# Reshaping a minibinder against a pyridoxamine 5'-phosphate oxidase domain protein

The starting design was a 65-residue minibinder with three helices and an aspartate-rich stretch between the second and third. Its target was a pyridoxamine 5'-phosphate oxidase N-terminal domain-containing protein from Pseudomonadota.

Target sequence: MLIDDVRDYASRSVLCWMATSSDAGPSVSPKEIFACFGDDRIIIANIVSPQSVQNIARDPRVCISFVDVFSQRGWQLYGMAILMRKGDAGFEDRQAILQDMAGDAFRVATLFDVTVTKANEILAPSYRFKKDVTEADMREGAMRTYGVKPRD

Starting binder: GRRELLREMKRLAKENADNPRVQRLLWNVEFDGFDDDDDDDDDDAYEENLKSIYQQALRRAARRR

Computed backbone of the complex, before any changes:
């Protein structure tokens, strides 16, 4: 299910954005510690996300998105989320990955296990409409727009 | 307590609105959704993580100077 391009962009992203259903309508919340797991999962550390927990208990349908704002490419991953905790089957393997990423900064006591059912690419229109546009072109343009350059 | 820590973090966020190093830390915190049941293991981990975020935010705010 998860192709290499999805895994690559997930690993390079600082944040993903987890969309959930709330009483107030759609909710979108950033998550810092996340990883692809197995063939069709994305796992997300629950650091301080009590609203996200309530939301998926009510409706497990989620969308996880991440974007490289320089190349202007990324992914939307639709799926079904559950909250996992110690004692749940499969928790220990997932928790170990997320805890290693968190180091000593946070305790990963629970995590979101998202079974991905559909993946859509986020792609800036220039890739489709401009002749011979590359990721390098888009990165350079974005850097000019943001007023930054690569460090030496 | 948890309520006091959340209030302090909101104050720190306001005082450092133009400091992206502080703002990015606070993205880990959802300020709503806490229930009144304070005894489960999830609440203990939340409090630990809130304290860690707050201390990191204070350090980053101090270095802004």
């Amino acid at each position: 299910m998860l192709i290499d391009d999805v895994r690559d962009y997930a690993s390079r992203s600082v944040l993903c954005w987890m969309a959930t259903s709330s009483d107030a309508g759609p909710s979108v919340s950033p998550k810092e510690i996340f990883a692809c797991f197995g063939d069709d999962r994305i796992i997300i550390a629950n650091i301080v996300s009590p609203q996200s927990v309530q939301n998926i208990a009510r409706d497990p349908r989620v969308c996880i998105s991440f974007v490289d704002v320089f190349s202007q490419r990324g992914w939307q991953l639709y799926g079904m989320a559950i909250l996992m905790r110690k004692g749940d089957a499969g928790f220990e393997d997932r928790q170990a990955i997320l805890q290693d990423m968190a180091g000593d900064a946070f305790r990963v006591a629970t995590l979101f296990d998202v079974t991905v059912t559909k993946a859509n690419e986020i792609l800036a229109p220039s890739y489709r409409f401009k002749k011979d546009v590359t990721e390098a072109d888009m990165r350079e343009g974005a850097m000019r727009t943001y007023g930054v350059k690569p460090r030496d | 307590g948890r309520r006091e820590l959340l209030r302090e973090m909101k104050r720190l966020a306001k005082e450092n609105a133009d400091n992206p190093r502080v703002q990015r830390l606070l993205w880990n915190v959802e300020f709503d959704g806490f229930d009144d049941d304070d005894d489960d293991d999830d609440d203990d981990a939340y409090e630990e993580n809130l304290k860690s975020i707050y201390q990191q935010a204070l350090r980053r705010a101090a270095r802004r100077r």

Every structure and outcome here was predicted on a computer, and none was measured.

The binder's second helix lay against the target's V14, L15 and E32. The following loop ran along the target's V48 to Q54, and the third helix met the target's N46 to P50, R85 and A105 to R107.

In each round, a script made replacements in the best binder so far, the incumbent, and the variant was compared with it.

## Round 1: D32N + D44N

The binder's D32 only brushed the target's P50 and Q51, and its D44 grazed the target's R107. Turning both acids into amides left predicted affinity about the same, so the starting design stayed.

N32 remained just as peripheral, N44 made no lasting contact, and the binder's W27 picked up the target's W17. Neither charge seemed to contribute much.

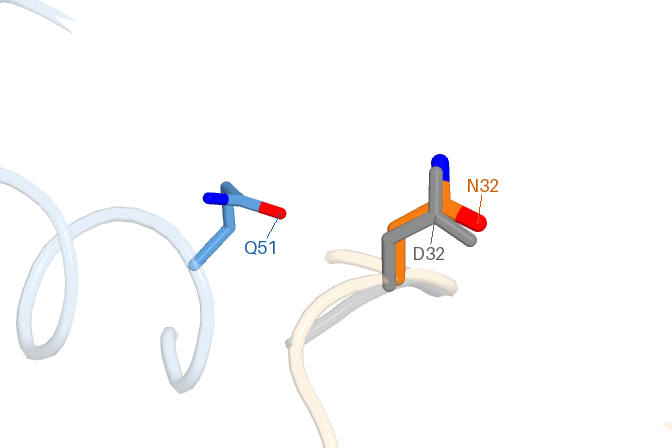
D32N beside the target's Q51, with the old side chain in gray, the new one in orange and target residues in blue. Dashes in these pictures mark polar contacts in a single prediction; the text counts only contacts that most of the models share.

## Round 2: E30S + E48N

The binder's E30 formed a salt bridge with the target's K31, hydrogen bonded to its S29, S52 and Q51 backbone, and paired backbones with its V48. The binder's E48 had a salt bridge to the target's R107.

Predicted affinity was far lower, and the pair was dropped. The variant could not be placed reliably on the target. Serine lacks glutamate's reach and charge, a plausible cause, though both salt-bridging acids were removed at once.

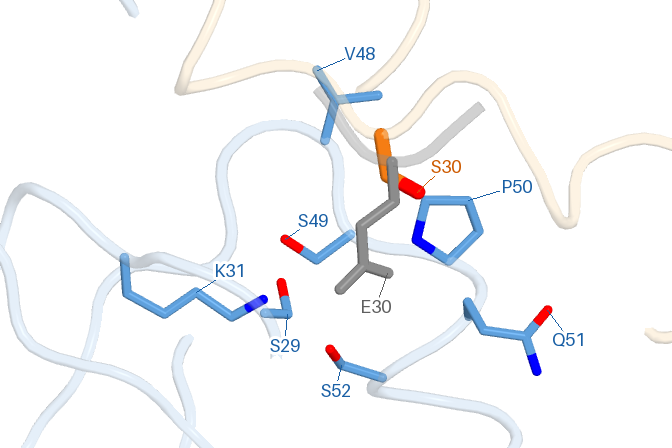
E30S among the target's S29, K31 and V48 to S52.

## Round 3: D42L + A45V

In the third helix, D42 formed a salt bridge with the target's R85, while A45 rested on the target's R107. With hydrophobic replacements at both, predicted affinity hardly moved, and the incumbent stood.

L42 only skimmed the target's N46 and T110, and V45 touched both R107 and A109. The binder's D39 took over the bridge to R85, which may explain why D42 was dispensable.

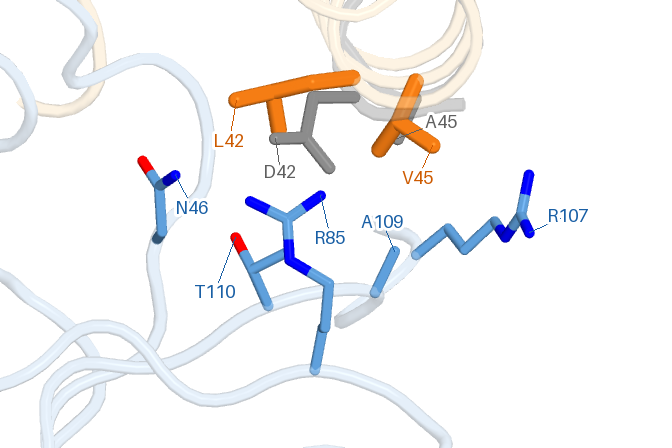
D42L + A45V with the target's N46, R85, R107, A109 and T110.

## Round 4: D32T + D42M

These replacements took away the binder's D32, at the fringe of the target's P50 and Q51, and its D42, paired with the target's R85. Predicted affinity was higher, and this variant became the incumbent.

T32 made two hydrogen bonds to the target's Q51, one backbone to backbone, and the binder's G33 added another. M42 settled against the target's T110, the binder's D39 again bridged to R85, and its N28 touched the target's I47. A better-anchored loop and methionine's flexible reach could both have helped.

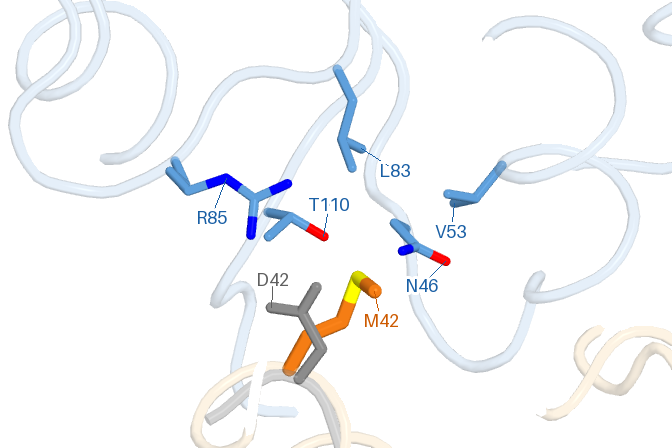
D42M near the target's N46, V53, L83, R85 and T110.

## Round 5: E30D + D41E

One acid was shortened and another lengthened. The binder's E30 held its polar network with the target's S29, K31 and S52, while D41 engaged the target's R107 through a salt bridge and a backbone hydrogen bond.

The variant was set aside with far lower predicted affinity and no dependable binding mode. Both charges were preserved, so geometry was the likely problem: aspartate, one carbon shorter, may not have reached all of E30's partners.

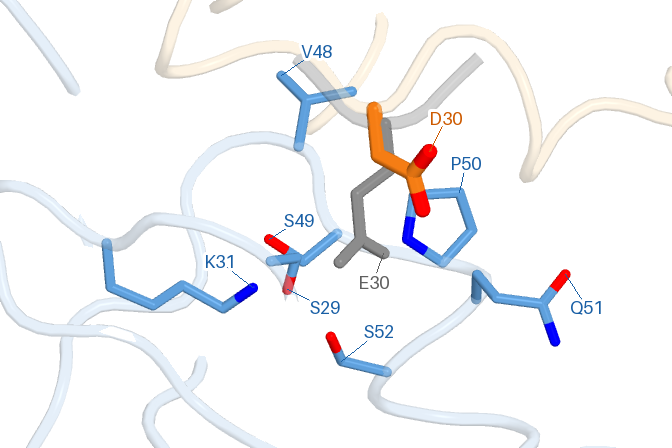
E30D with the target's S29, K31 and V48 to S52.

## Round 6: Y46F + N49W

The binder's Y46 hydrogen bonded to the target's N46 and lay across its I47, V48 and P50. The binder's N49 bonded to the backbone of the target's I47 and R107 and touched F106.

Predicted affinity fell far below the incumbent's, and no convincing complex emerged. Phenylalanine lacks tyrosine's hydroxyl, and tryptophan is much bulkier than an amide that fitted between two stretches of backbone. Either could have been responsible; neither was kept.

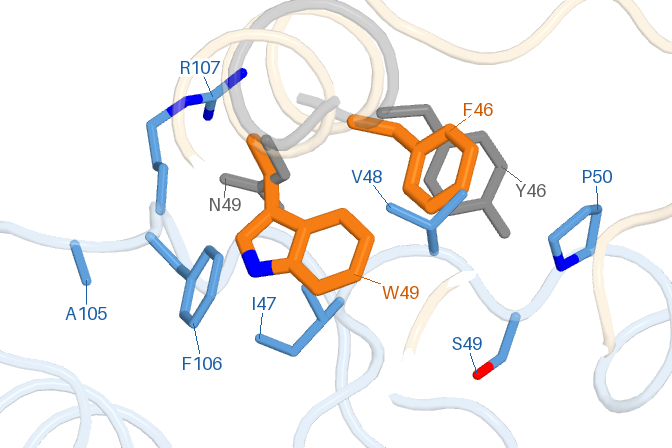
Y46F + N49W, laid onto the earlier design's pose, with the target's I47 to P50 and A105 to R107.

## Round 7: D35E + D41E

The binder's D35 hovered at the edge of the target's Q54, and D41 held the target's R107. Lengthening both made no real difference to predicted affinity, and the incumbent remained.

E35 reached Q54 with a hydrogen bond, while E41 kept the salt bridge but lost the backbone bond. Since D41E was tolerated here, E30D became the likelier culprit in round 5.

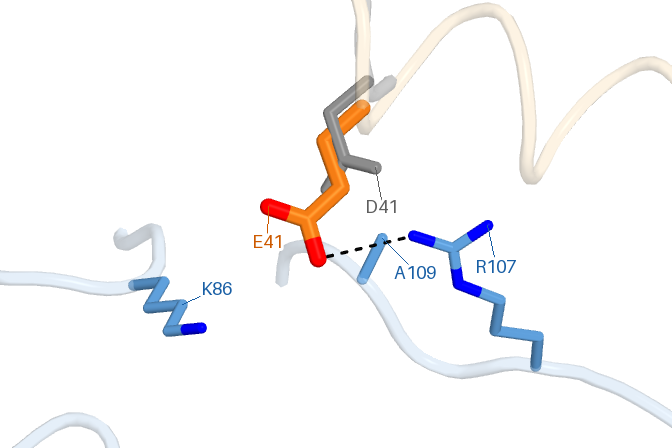
D41E beside the target's K86, R107 and A109.

## Round 8: A45V + Y46L

The binder's A45 lightly touched the target's R107 and A109, and Y46 spanned the target's N46 to P50. This pair had far lower predicted affinity and was discarded.

V45 sat snugly on R107 and A109, but L46 only grazed the surface tyrosine had covered. The binder's D39 and D41 also lost their salt bridges. A45V had been tolerated in round 3, so suspicion fell on losing tyrosine's broad ring and hydrogen bond.

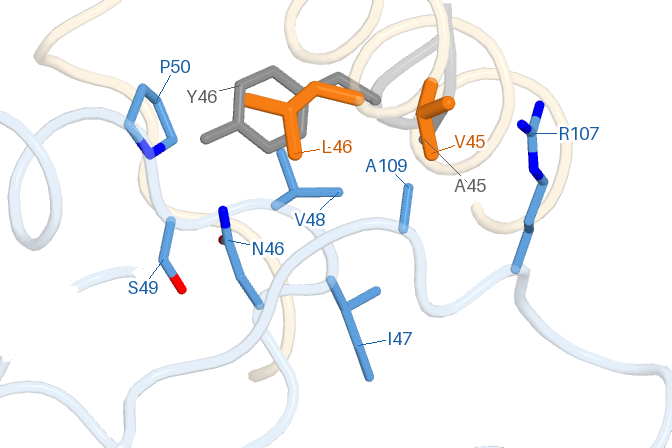
Y46L + A45V against the target's N46 to P50, R107 and A109.

## Round 9: T32A + L50F

The binder's T32 was hydrogen bonded to the target's Q51, and L50 leaned on the target's V48. Predicted affinity came out far lower, leaving the incumbent in place.

F50 still touched V48, but A32 had no steady partner. The binder's G33 lost its bonds to the target's Q51 and Q54, and D39 its bridge to R85. Alanine may have loosened the loop, or the larger phenylalanine may have pushed the binder out of position.

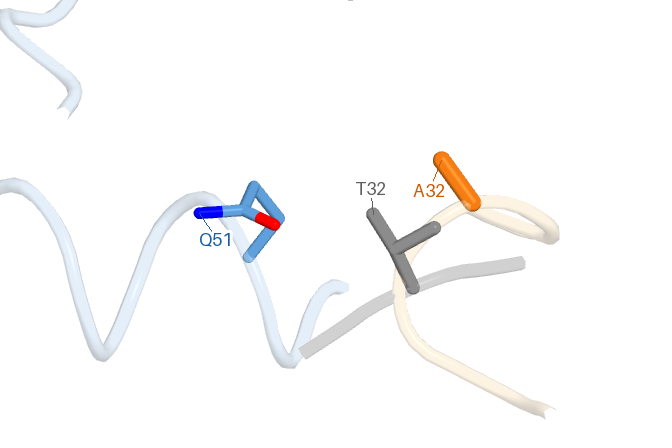
T32A next to the target's Q51.

## Round 10: A13G + R63A

Neither A13, in the binder's first helix, nor R63, near the end of its third, had regular contact with the target. Predicted affinity was higher, and both replacements were carried forward.

The new residues also stayed clear of the target, and the binder's N28 lost its contact with the target's I47. The contacts did not explain this gain.

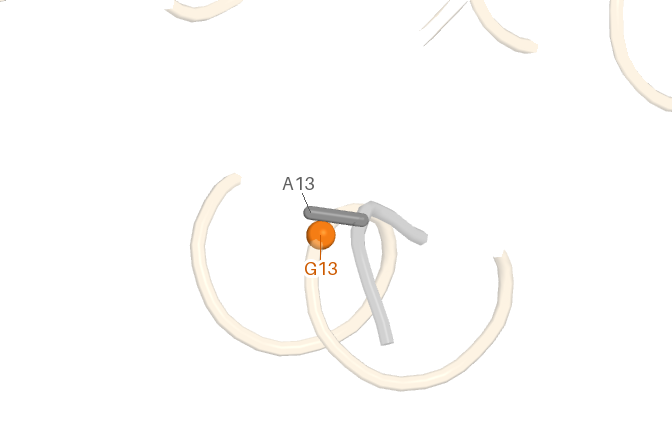
A13G, with no target residue close enough to be drawn.

## Round 11: E30H + L50I

The binder's E30 still linked the target's S29, K31 and S52, and L50 still rested on the target's V48. With histidine and isoleucine in their places, predicted affinity was far lower, and the variant was dropped.

Its position on the target was uncertain. Histidine can hydrogen bond but offers lysine no negative charge, which seemed more disruptive than exchanging leucine for its isomer, although the two were not separated.

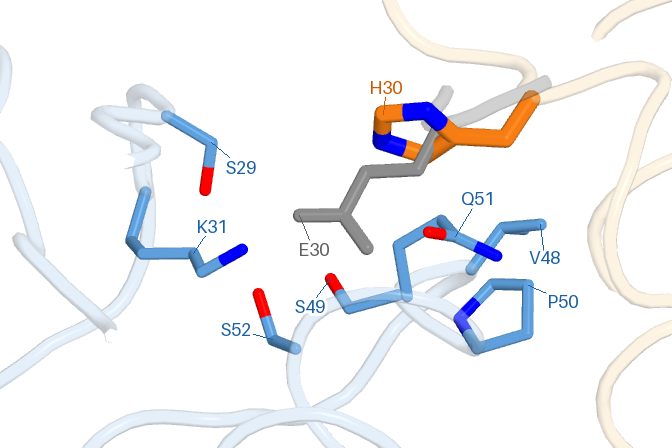
E30H among the target's S29, K31 and V48 to S52.

## Round 12: E30P + S52G

Here the binder's E30, with its side-chain and backbone bonds, changed alongside the binder's S52, which hydrogen bonded to the backbone of the target's A105. The incumbent stayed, as predicted affinity was again far lower.

No reliable arrangement was found. Proline has neither a carboxylate nor a backbone NH, so it probably could not sustain E30's network. Glycine also removed a hydroxyl and may have weakened the helix.

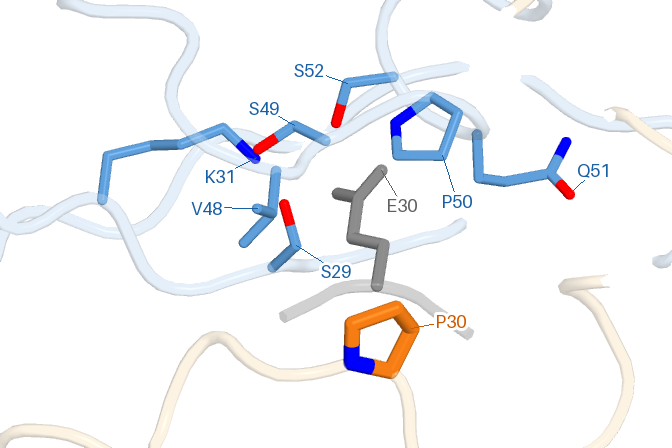
E30P with the target's S29, K31 and V48 to S52.

## Round 13: F34W + D41E

The binder's F34 covered the target's V48 and P50, and D41 paired with the target's R107. Predicted affinity was essentially unchanged, so neither replacement was adopted.

W34 covered the same two residues, and E41 once more kept the salt bridge. The patch apparently accepted a larger aromatic ring without rewarding it.

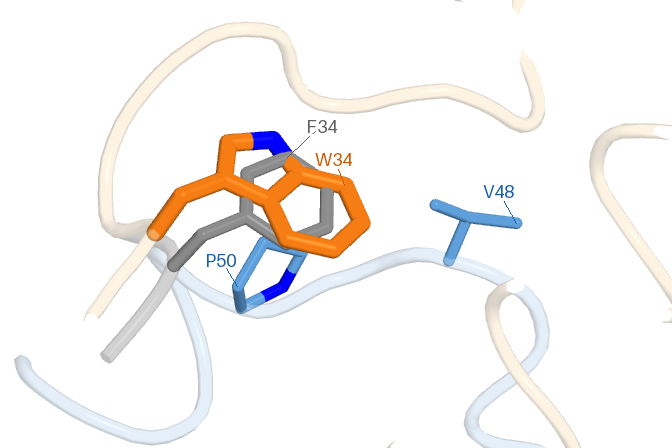
F34W over the target's V48 and P50.

## Round 14: D37V + Q56M

The binder's D37 had no consistent partner, and Q56 only brushed the target's A105 and F106. Replacing both with hydrophobic residues gave higher predicted affinity and a new incumbent.

M56 packed against F106, while V37 lightly touched the target's P50. Methionine suits an aromatic face better than a polar amide does, but removing an acid from the highly charged loop may also have contributed.

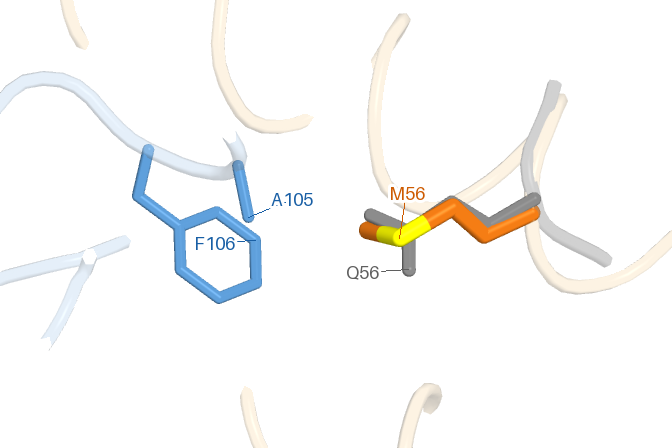
Q56M beside the target's A105 and F106.

## Round 15: F34I + R65Q

The binder's F34 lay on the target's V48 and P50, whereas its terminal R65 had no steady contact. Predicted affinity was far lower, and the pair was not retained.

I34 touched P50 but no longer V48, and Q65 remained free. The binder's T32 lost both bonds to the target's Q51, although N28 gained contacts with the target's I47 and V48. Given tryptophan's earlier showing, position 34 probably needed an aromatic ring's breadth to seat the loop.

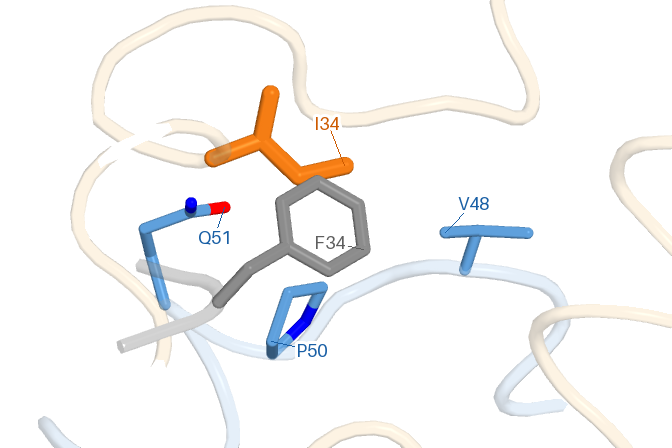
F34I with the target's V48, P50 and Q51, the old binder laid onto the new pose.

## Round 16: N28I + N49Y

The binder's N28 hydrogen bonded to the target's E32, and N49 to the backbone of the target's I47 and R107. Exchanging both amides sent predicted affinity far lower, and the incumbent held.

The modelled complex was too uncertain to read. As in round 6, a large aromatic at 49 may have been too big for its slot, but isoleucine also could not supply N28's hydrogen bond.

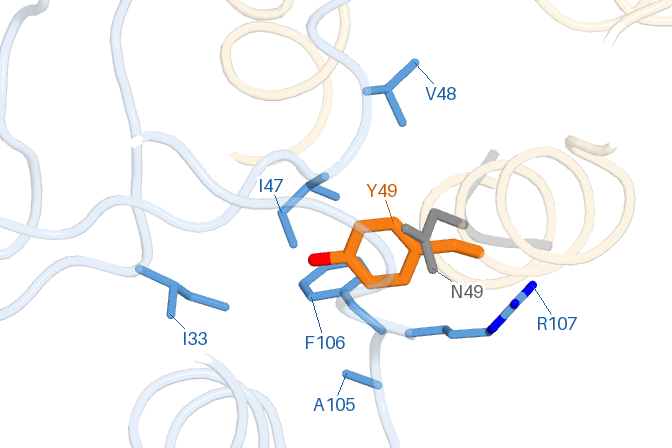
N49Y, laid onto the earlier design's pose, near the target's I47, V48 and A105 to R107.

## Round 17: D36M + D41L

The binder's D36 hydrogen bonded to the target's Q54, and D41 held the target's R107. Predicted affinity was lower with both made hydrophobic, and the variant was passed over.

M36 touched Q54 without the hydrogen bond, and L41 merely grazed the target's R107 and A109. Glutamate had been tolerated at 41, suggesting that charge mattered there, though the lost bond at 36 could share the blame.

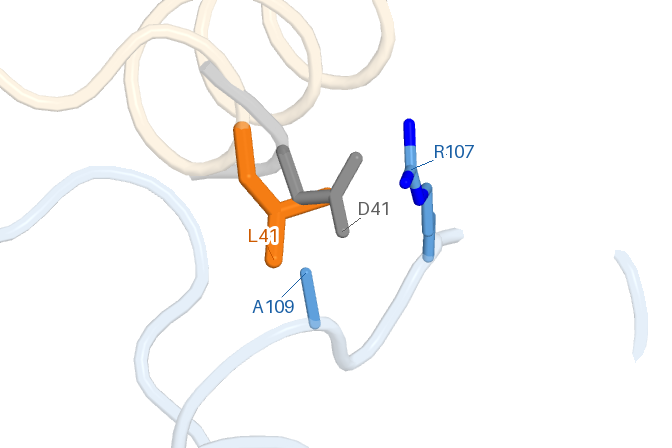
D41L beside the target's R107 and A109.

## The best design

The round 14 variant finished on top, carrying A13G + D32T + D37V + D42M + Q56M + R63A. Its predicted affinity was far higher than the starting design's, and its interface was modelled with confidence.

Final binder: GRRELLREMKRLGKENADNPRVQRLLWNVEFTGFDDVDDDDMDDAYEENLKSIYQMALRRAAARR

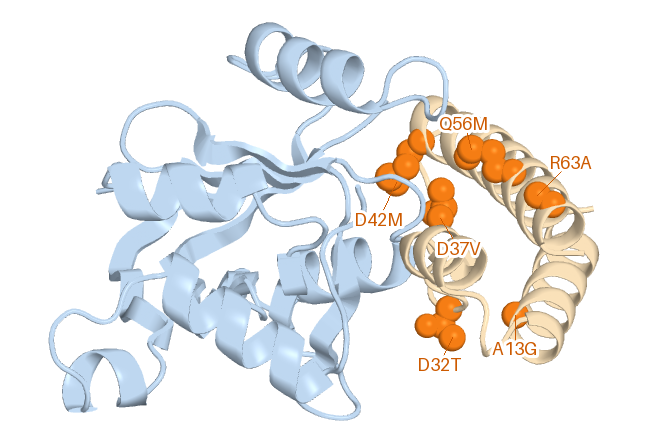
The final complex, with the target in pale blue, the binder in pale orange and side chains that differ from the start as orange spheres.

## What this target wants

Because replacements came in pairs, these preferences are inferences. The predictions favor glutamate at binder position 30, long and charged enough to join the target's S29, K31 and S52. Every variant without it fared far worse.

Around the target's V48 and P50, they favor aromatic cover: tyrosine at binder position 46 and phenylalanine or tryptophan at 34. They also favor a compact asparagine at 49 for the target's backbone, and an acid at 41 facing the target's R107.

The modelled gains at the interface came with threonine at 32 against the target's Q51, methionine at 42 against its L83 and T110, and methionine at 56 against its F106.

The predictions argue against shortening or neutralizing the binder's E30, trading its rings at 34 and 46 for branched aliphatic side chains, crowding position 49, or stripping out acids that have a target partner and no neighbor to take over.